# Mutating a nanobody against a carboxymuconolactone decarboxylase-like protein

The target is a protein from Pseudomonadota containing a carboxymuconolactone decarboxylase-like domain. The site is mostly helical and spans target residues D21 to Y30, G72 to R78, and E115 to T130.

Target sequence: MEHNERMKRGFEVLKKMGRQDTMLNQKVLYPDVYDLSVGFLFGEIWTRPHLTLRERELITLAANIATARPNGTHSHYRSAKHIGITKEEIMEVIIHVGMYAGWPALAHAVLQYTEVLEEDAAKERSKKKTTRGSRKTK

Starting nanobody: EVQLVESGGGLVQAGGSLRLSCAASGSSVSTSSMGWYRQAPGKQRVVVASITSGGIIGYSNSVKGRFTISRDNAKNTVYLQMNSLKPEDTAVYYCWLYSFRDNNYWGQGTQVTVSS

Predicted complex (target, then binder):
């Protein structure tokens, strides 16, 4: 696949995930990682047939939860929500993976997901204060 | 709550200089990746410069050698020194903060206009 074509496909996937602005800093810091991340991971792997975007996001969450990743999972909890995966569905992934990966992996995932929920709620409160009269979503 | 406030934009002739400032609150610039993005009319927002919490710096090819990103941890502020400005540098410049929890925060933007 041509470099420009896979980069374009990667940006479209990231846009669907609500992440269109997040990967751009790697371009100036770590250009090889940027190319692999946007072009290969999101442009080629995430666009392969037989699995939907939703199925790939659930699998990615499961892999991160099972391995108790200290980084990288927060963004996928947010992109999961952006593409329509509900809080209830995310909790079912955490529970299910925990039965096979162990209770500590489950507990770690709950803590990480709570951090996402709390930070996003705080961000929404800050927006509502600056726009006056908006209700808090906490 | 994380808030970012840009200042220092304005109108300048080609070849001139400006210094942008971004004051952060609700998060420390010393523990976050920060940067400057710009958006020209009708174009997508693109990265200009970034600095990691540990001080690793990157620049886009279009600004290397002309722009310098720096930070002052005591003032919780990130700067963009823009020298040798060109009309193609005309854009709204946004301060950006990336938390270690993968969240992004943006300022409201400051206009930079470079006249020929």
């Amino acid at each position: 696949m041509e470099h420009n074509e896979r980069m374009k496909r990667g940006f479209e996937v990231l846009k669907k995930m609500g992440r269109q602005d997040t990967m751009l800093n790697q371009k100036v810091l770590y250009p090889d990682v940027y190319d692999l991340s946007v072009g290969f991971l999101f442009g080629e792997i995430w666009t392969r047939p037989h699995l939907t975007l939703r199925e790939r996001e659930l699998i990615t969450l499961a892999a991160n939860i099972a391995t108790a990743r200290p980084n990288g999972t927060h963004s996928h909890y947010r992109s999961a929500k952006h593409i329509g995966i509900t809080k209830e569905e995310i909790m079912e992934v955490i529970i299910h993976v925990g039965m096979y990966a162990g209770w500590p992996a489950l507990a770690h995932a709950v803590l990480q997901y709570t951090e996402v929920l709390e930070e996003d709620a705080a961000k929404e409160r800050s927006k509502k204060k600056t726009t006056r009269g908006s209700r808090k979503t906490k | 709550e994380v808030q970012l406030v840009e200042s220092g934009g304005g109108l300048v002739q080609a070849g001139g200089s400006l210094r942008l400032s971004c004051a952060a609150s609700g998060s420390s610039v010393s523990t976050s990746s920060m940067g400057w993005y710009r958006q020209a009319p009708g174009k997508q927002r693109v990265v200009v410069a970034s600095i990691t919490s540990g001080g690793i710096i990157g620049y886009s090819n279009s600004v290397k050698g002309r722009f310098t990103i720096s930070r002052d941890n005591a003032k919780n502020t990130v700067y963009l020194q823009m020298n040798s400005l060109k009309p193609e540098d005309t854009a709204v410049y946004y301060c950006w903060l990336y938390s270690f929890r993968d969240n992004n925060y943006w300022g409201q933007g400051t206009q930079v206009t470079v006249s020929s």

Every structure and binding effect here is predicted by computer, not measured. Numbering runs sequentially along each chain rather than by an antibody scheme. Each step mutates the parent, meaning the best design so far.

## 1. R101->N and D102->L

Problem: In the binder's CDR3, R101 touches target H74 and E115, and its backbone hydrogen-bonds to target R78. Binder D102 rests against target H74 and S75. How would you describe the impact of R101->N with D102->L?

Solution: Strongly negative, by prediction. No reliable pose emerges. Removing two charges from this turn may spoil its fit, but neither mutation can be singled out.

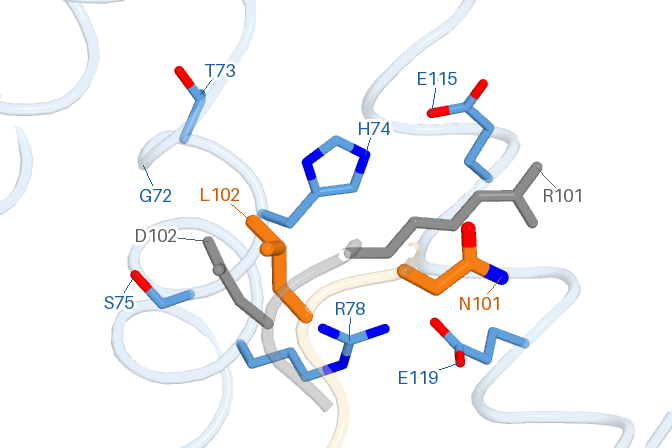
R101->N and D102->L laid onto the parent's pose near target H74, S75, R78 and E115, with old side chains gray, new ones orange and target residues blue. Dashes in these pictures mark polar contacts in a single prediction; the discussion ignores those that don't recur across predictions.

## 2. R101->P

Problem: Binder R101 lies beside the target's acidic E115. After R101->P, does the binder hold on more or less avidly?

Solution: Far less avidly, the prediction says, and its placement becomes uncertain. Proline offers no polar side chain and restricts the backbone, which may distort the loop.

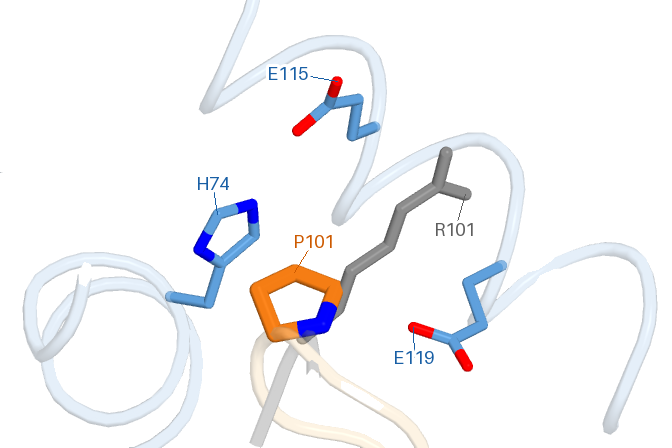
R101->P laid onto the parent's pose near target H74, E115 and E119.

## 3. R101->P and N104->F

Problem: Binder N104 touches target T22, and its backbone hydrogen-bonds to target K123. How does pairing N104->F with R101->P affect the thermodynamic favourability of binding?

Solution: Predicted favourability falls steeply, with no credible pose. Proline alone does as much, so we learn only that phenylalanine offers no rescue.

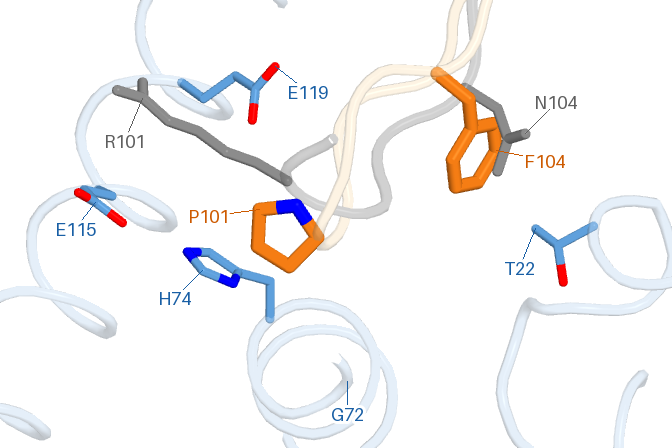
R101->P and N104->F laid onto the parent's pose near target T22, H74, E115 and E119.

## 4. N104->L

Problem: Leucine resembles asparagine in size but has a nonpolar side chain. Is N104->L, beside target T22, likely to harm binding?

Solution: Yes, harm is predicted, and the pose is unresolved. A polar amide may suit this spot better.

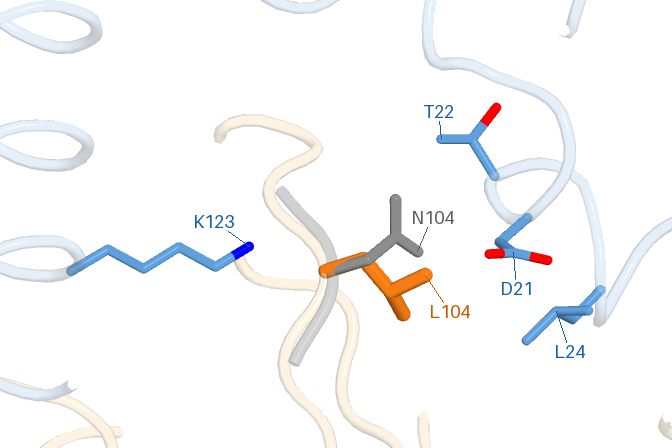
N104->L near target D21, T22, L24 and K123.

## 5. R101->Y and Y105->R

Problem: Binder R101 meets target H74 and E115, while binder Y105 hydrogen-bonds to target E119 and leans on K123. Does R101->Y with Y105->R sacrifice binding strength?

Solution: Yes, much predicted strength is lost, and no dependable pose remains. Tyrosine may fit poorly, or the new arginine may repel target K123.

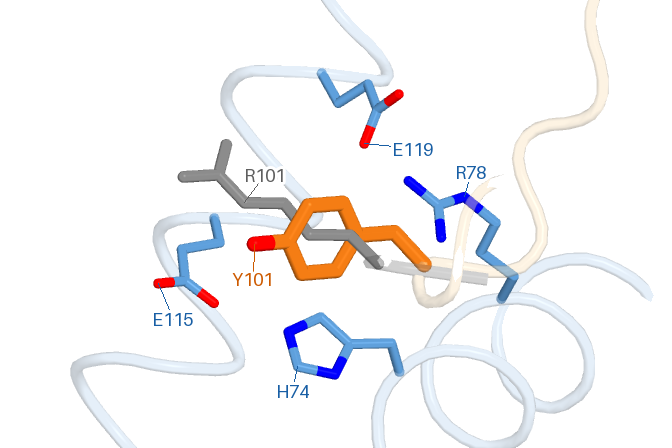
R101->Y near target H74, R78, E115 and E119.

## 6. T52->Y and R101->L

Problem: T52, in the binder's CDR2, touches target L29. What is the impact of T52->Y together with R101->L, beside target H74 and E115?

Solution: Very negative, most likely; the binder finds no convincing placement. Tyrosine could crowd target L29, and leucine puts a greasy group among charges. Either could be responsible.

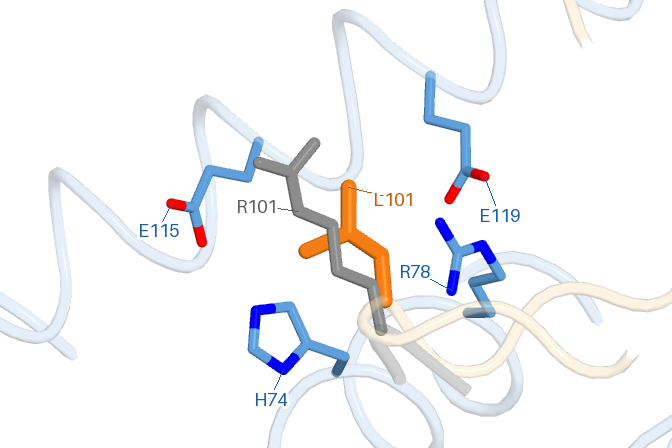
R101->L near target H74, R78, E115 and E119.

## 7. G58->S

Problem: G58, in the binder's CDR2, only grazes target V28 and L29. After G58->S, is binding more or less avid?

Solution: Much less avid in the model, with no trustworthy pose. Perhaps there is no room for a side chain, or the backbone needs glycine's flexibility.

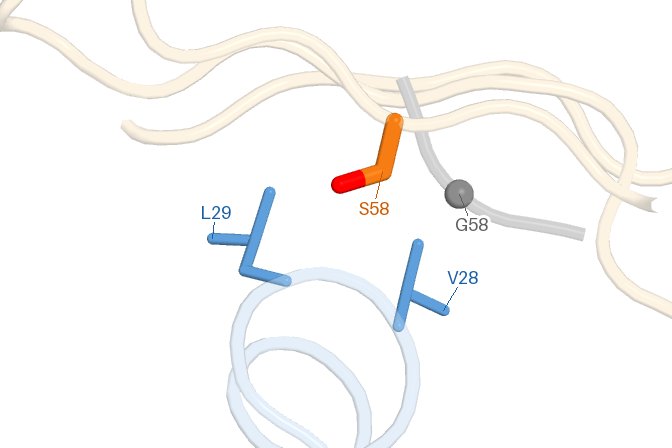
G58->S near target V28 and L29.

## 8. Y98->Q and R101->H

Problem: Binder Y98 has no lasting target contact, while R101 engages target H74, R78 and E115. How do Y98->Q and R101->H affect the favourability of binding?

Solution: Predicted favourability goes up, and this becomes the parent. Binder H101 keeps arginine's contacts and adds a hydrogen bond to target E119, while Q98 brushes target T22. A compact ring that donates hydrogen bonds plausibly suits this acidic patch, though the credit belongs to the pair.

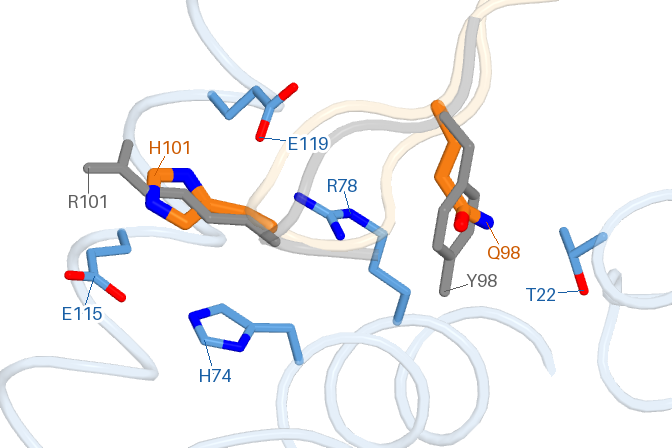
Y98->Q and R101->H near target T22, H74, R78, E115 and E119.

## 9. S33->L and I56->R

Problem: S33, in the binder's CDR1, makes no consistent contact, and I56, in CDR2, skims target L29 and Y30. Are S33->L and I56->R likely to be harmful?

Solution: No, they are predicted to help, and both carry forward. Binder R56 lies against target L29 and Y30 and hydrogen-bonds to the L29 backbone. Binder L33 grazes target N25 and L29, and framework Y37 gains a hydrogen bond to the target's D21 backbone. Arginine's long stem and polar tip may serve this edge well, but its share is not isolated.

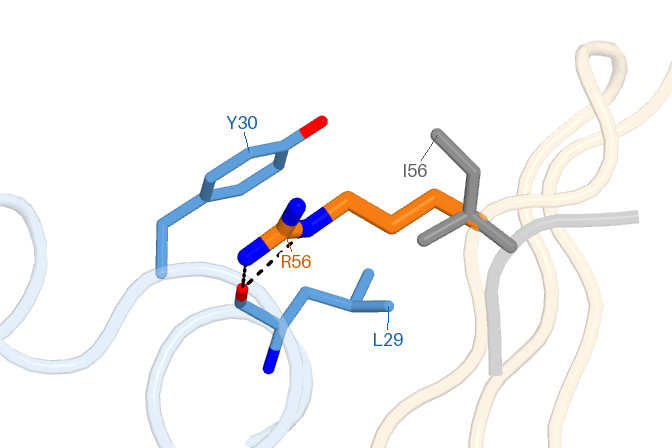
I56->R near target L29 and Y30.

## 10. N104->L

Problem: In this parent, N104 still touches target T22 and bonds through its backbone to K123. Does N104->L sacrifice strength here?

Solution: Yes, predicted strength drops. Leucine keeps both contacts and reaches target D21, and binder L33 settles against target N25. However, binder Y37 loses its hydrogen bond to the N25 backbone. A nonpolar group beside acidic D21 may be a poor trade.

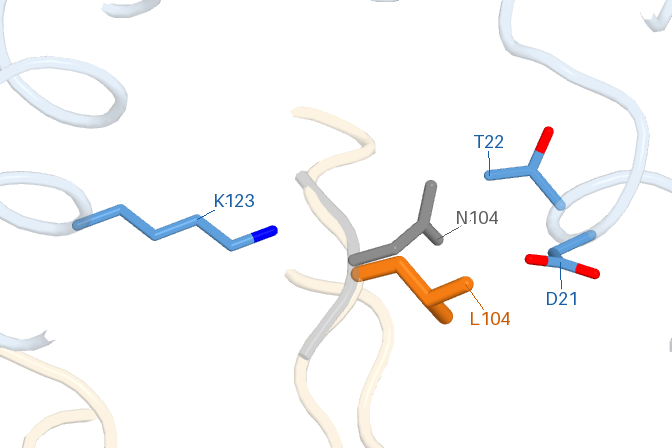
N104->L near target D21, T22 and K123.

## 11. I57->T and N104->L

Problem: Binder I57 lightly touches target L29, and N104 adjoins target T22. How would you describe the impact of I57->T with N104->L?

Solution: Negative, most likely. Threonine still skims target L29, and leucine again reaches D21. Binder L33 and Q98 gain contacts, but Y37, V47 and R56 lose interactions with target N25, L24 and L29, respectively. The leucine alone could account for the decline.

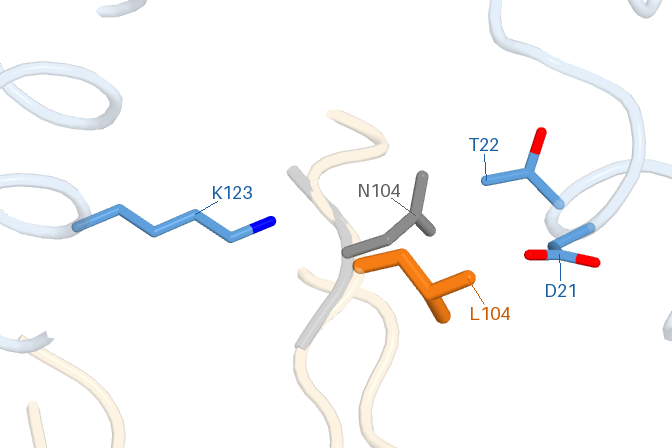
N104->L near target D21, T22 and K123.

## 12. F100->R and N104->L

Problem: Binder F100 has no persistent target contact, whereas N104 meets target T22 and K123. After F100->R with N104->L, is binding more or less avid?

Solution: Apparently neither; predicted binding is about the same, and the parent stays. Binder R100 finds no regular partner, and L104 again touches target D21. Since leucine alone hurts, arginine may be compensating.

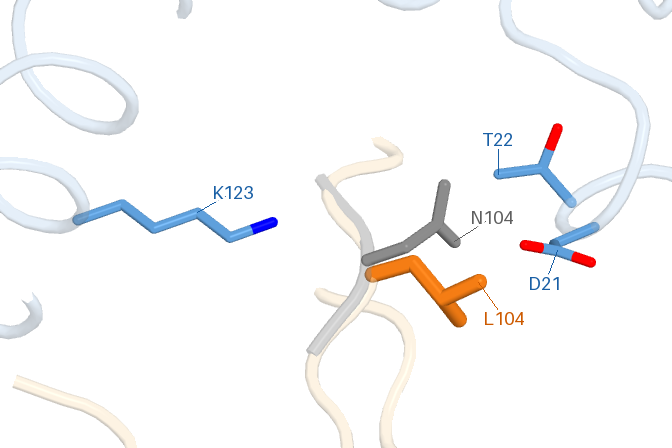
N104->L near target D21, T22 and K123.

## 13. D102->E and N103->H

Problem: Binder D102 contacts target H74 and S75. Binder N103 rests on target R78 and E119 and hydrogen-bonds to D120 and K123. How do D102->E and N103->H affect the favourability of binding?

Solution: It goes down in the prediction. Binder E102 hydrogen-bonds to target S75 but leaves H74. Binder H103 bonds to target R78 and D120 but loses the hydrogen bond to K123. The larger side chains may fit this turn less well despite their new bonds.

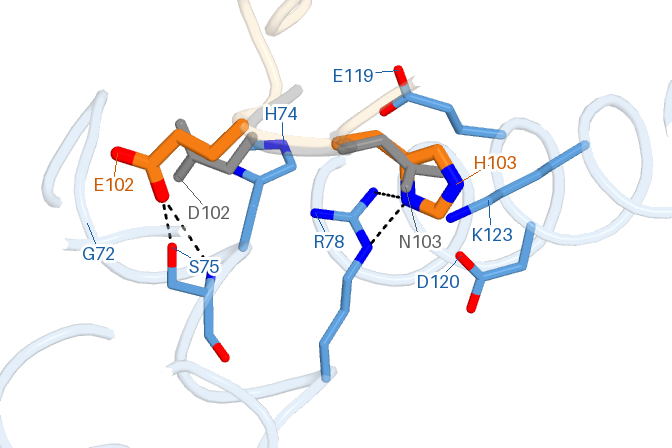
D102->E and N103->H near target H74, S75, R78, E119, D120 and K123.

## 14. F100->R

Problem: Binder F100 sits in CDR3 without a steady partner on the target. Is F100->R alone likely to be harmful?

Solution: No, a benefit is predicted, and this becomes the parent. Arginine makes no stable contact either. Elsewhere, binder E1 gains a salt bridge to target K129, and H101 rests against target E119 while Y105 loses its hydrogen bond there. These shifts do not clearly explain the gain; positive charge may complement the target's acidic residues from a distance.

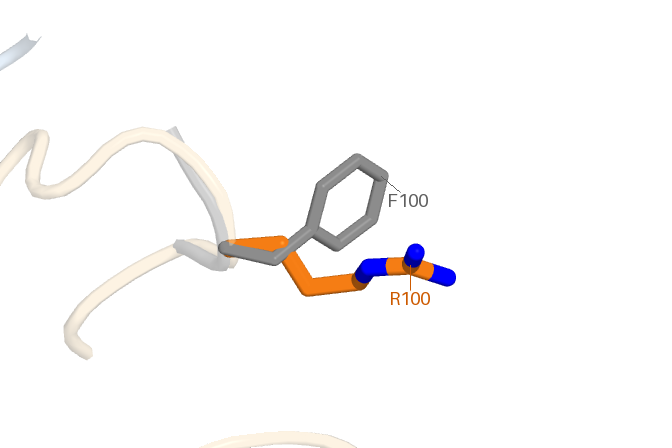
F100->R, with no target residue close enough to draw.

## 15. S28->T and N104->L

Problem: S28, in the binder's CDR1, has no regular target contact, while N104 adjoins target T22. Does S28->T with N104->L sacrifice strength?

Solution: Yes, the model expects weaker binding. Threonine stays unengaged and leucine touches target D21. Binder Q98 gains a hydrogen bond to target N25, but Y37 again loses its bond to that residue's backbone. Leucine is the likelier cause.

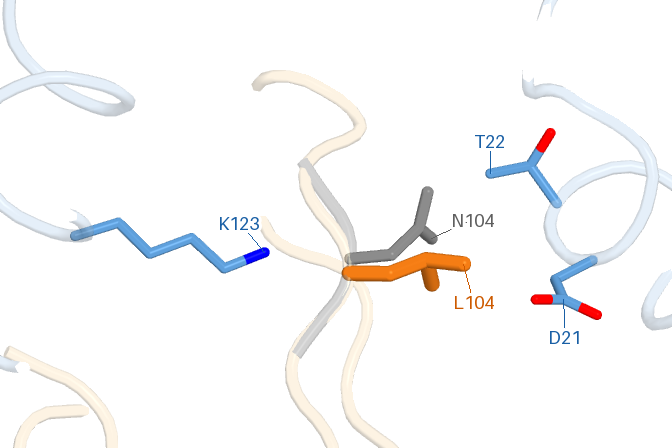
N104->L near target D21, T22 and K123.

## 16. S28->T and I57->T

Problem: Binder S28 is unengaged, and I57 only brushes target L29. What is the impact of S28->T with I57->T?

Solution: Negligible, most likely, so the parent stays. Both positions relate to the target as before, though binder E1 loses its salt bridge to target K129. That bridge is probably not essential.

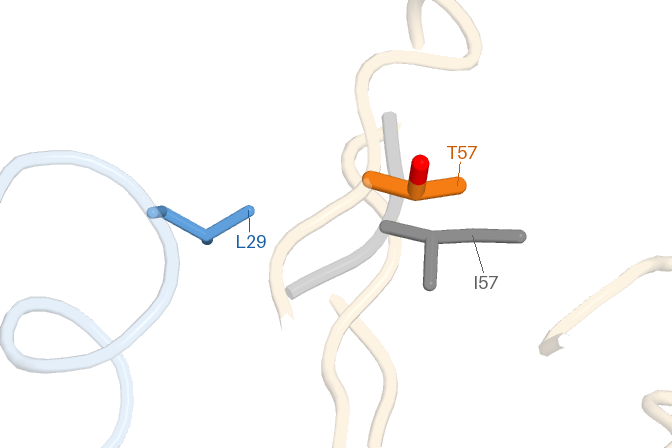
I57->T near target L29.

## 17. S28->T

Problem: Binder S28 has no steady hold on the target. After S28->T alone, is binding more or less avid?

Solution: Neither; predicted binding looks unchanged, and the parent is kept. The added methyl group finds no lasting contact, which probably explains the indifference.

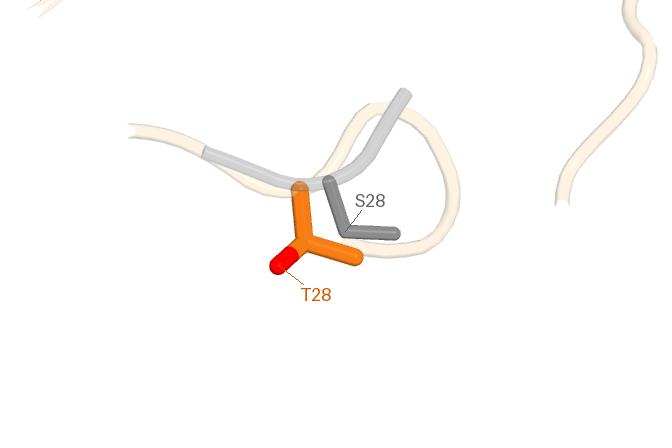
S28->T, with no target residue close enough to draw.

## What the target wants

The best design comes from step 14 and carries S33->L, I56->R, Y98->Q, F100->R and R101->H. It is predicted to bind far better than the start, with moderate confidence in the modelled interface.

Final nanobody: EVQLVESGGGLVQAGGSLRLSCAASGSSVSTSLMGWYRQAPGKQRVVVASITSGGRIGYSNSVKGRFTISRDNAKNTVYLQMNSLKPEDTAVYYCWLQSRHDNNYWGQGTQVTVSS

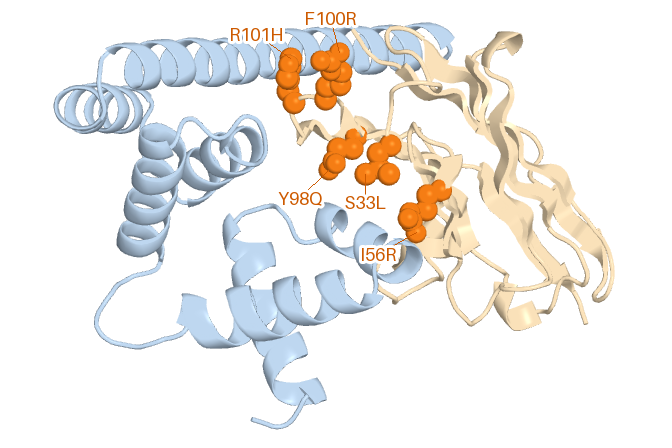
The final complex, with the target pale blue, the binder pale orange and side chains that differ from the start as orange spheres.

The predictions favor a polar CDR3 against the target's charged helices. That means binder H101 by target H74, E115 and E119, a short D102 by H74 and S75, N103 bonding to D120 and K123, and N104 beside T22. Binder S99 also hydrogen-bonds to target E119, and arginine is preferred to phenylalanine at binder position 100.

Across target D21 to Y30, the favored design offers aromatic and nonpolar surface from binder Y37, V47, W96 and W106, with Y37 also bonding to the target's backbone. Binder S50, T52 and the long R56 surround target L29.

The predictions argue against proline at binder position 101, leucine at 104, serine in place of G58, and enlarging 102 and 103 together. Asparagine, tyrosine and leucine at 101 are suspect, though each appears only alongside another mutation. Threonine seems tolerated at binder positions 28 and 57, but brings no predicted gain.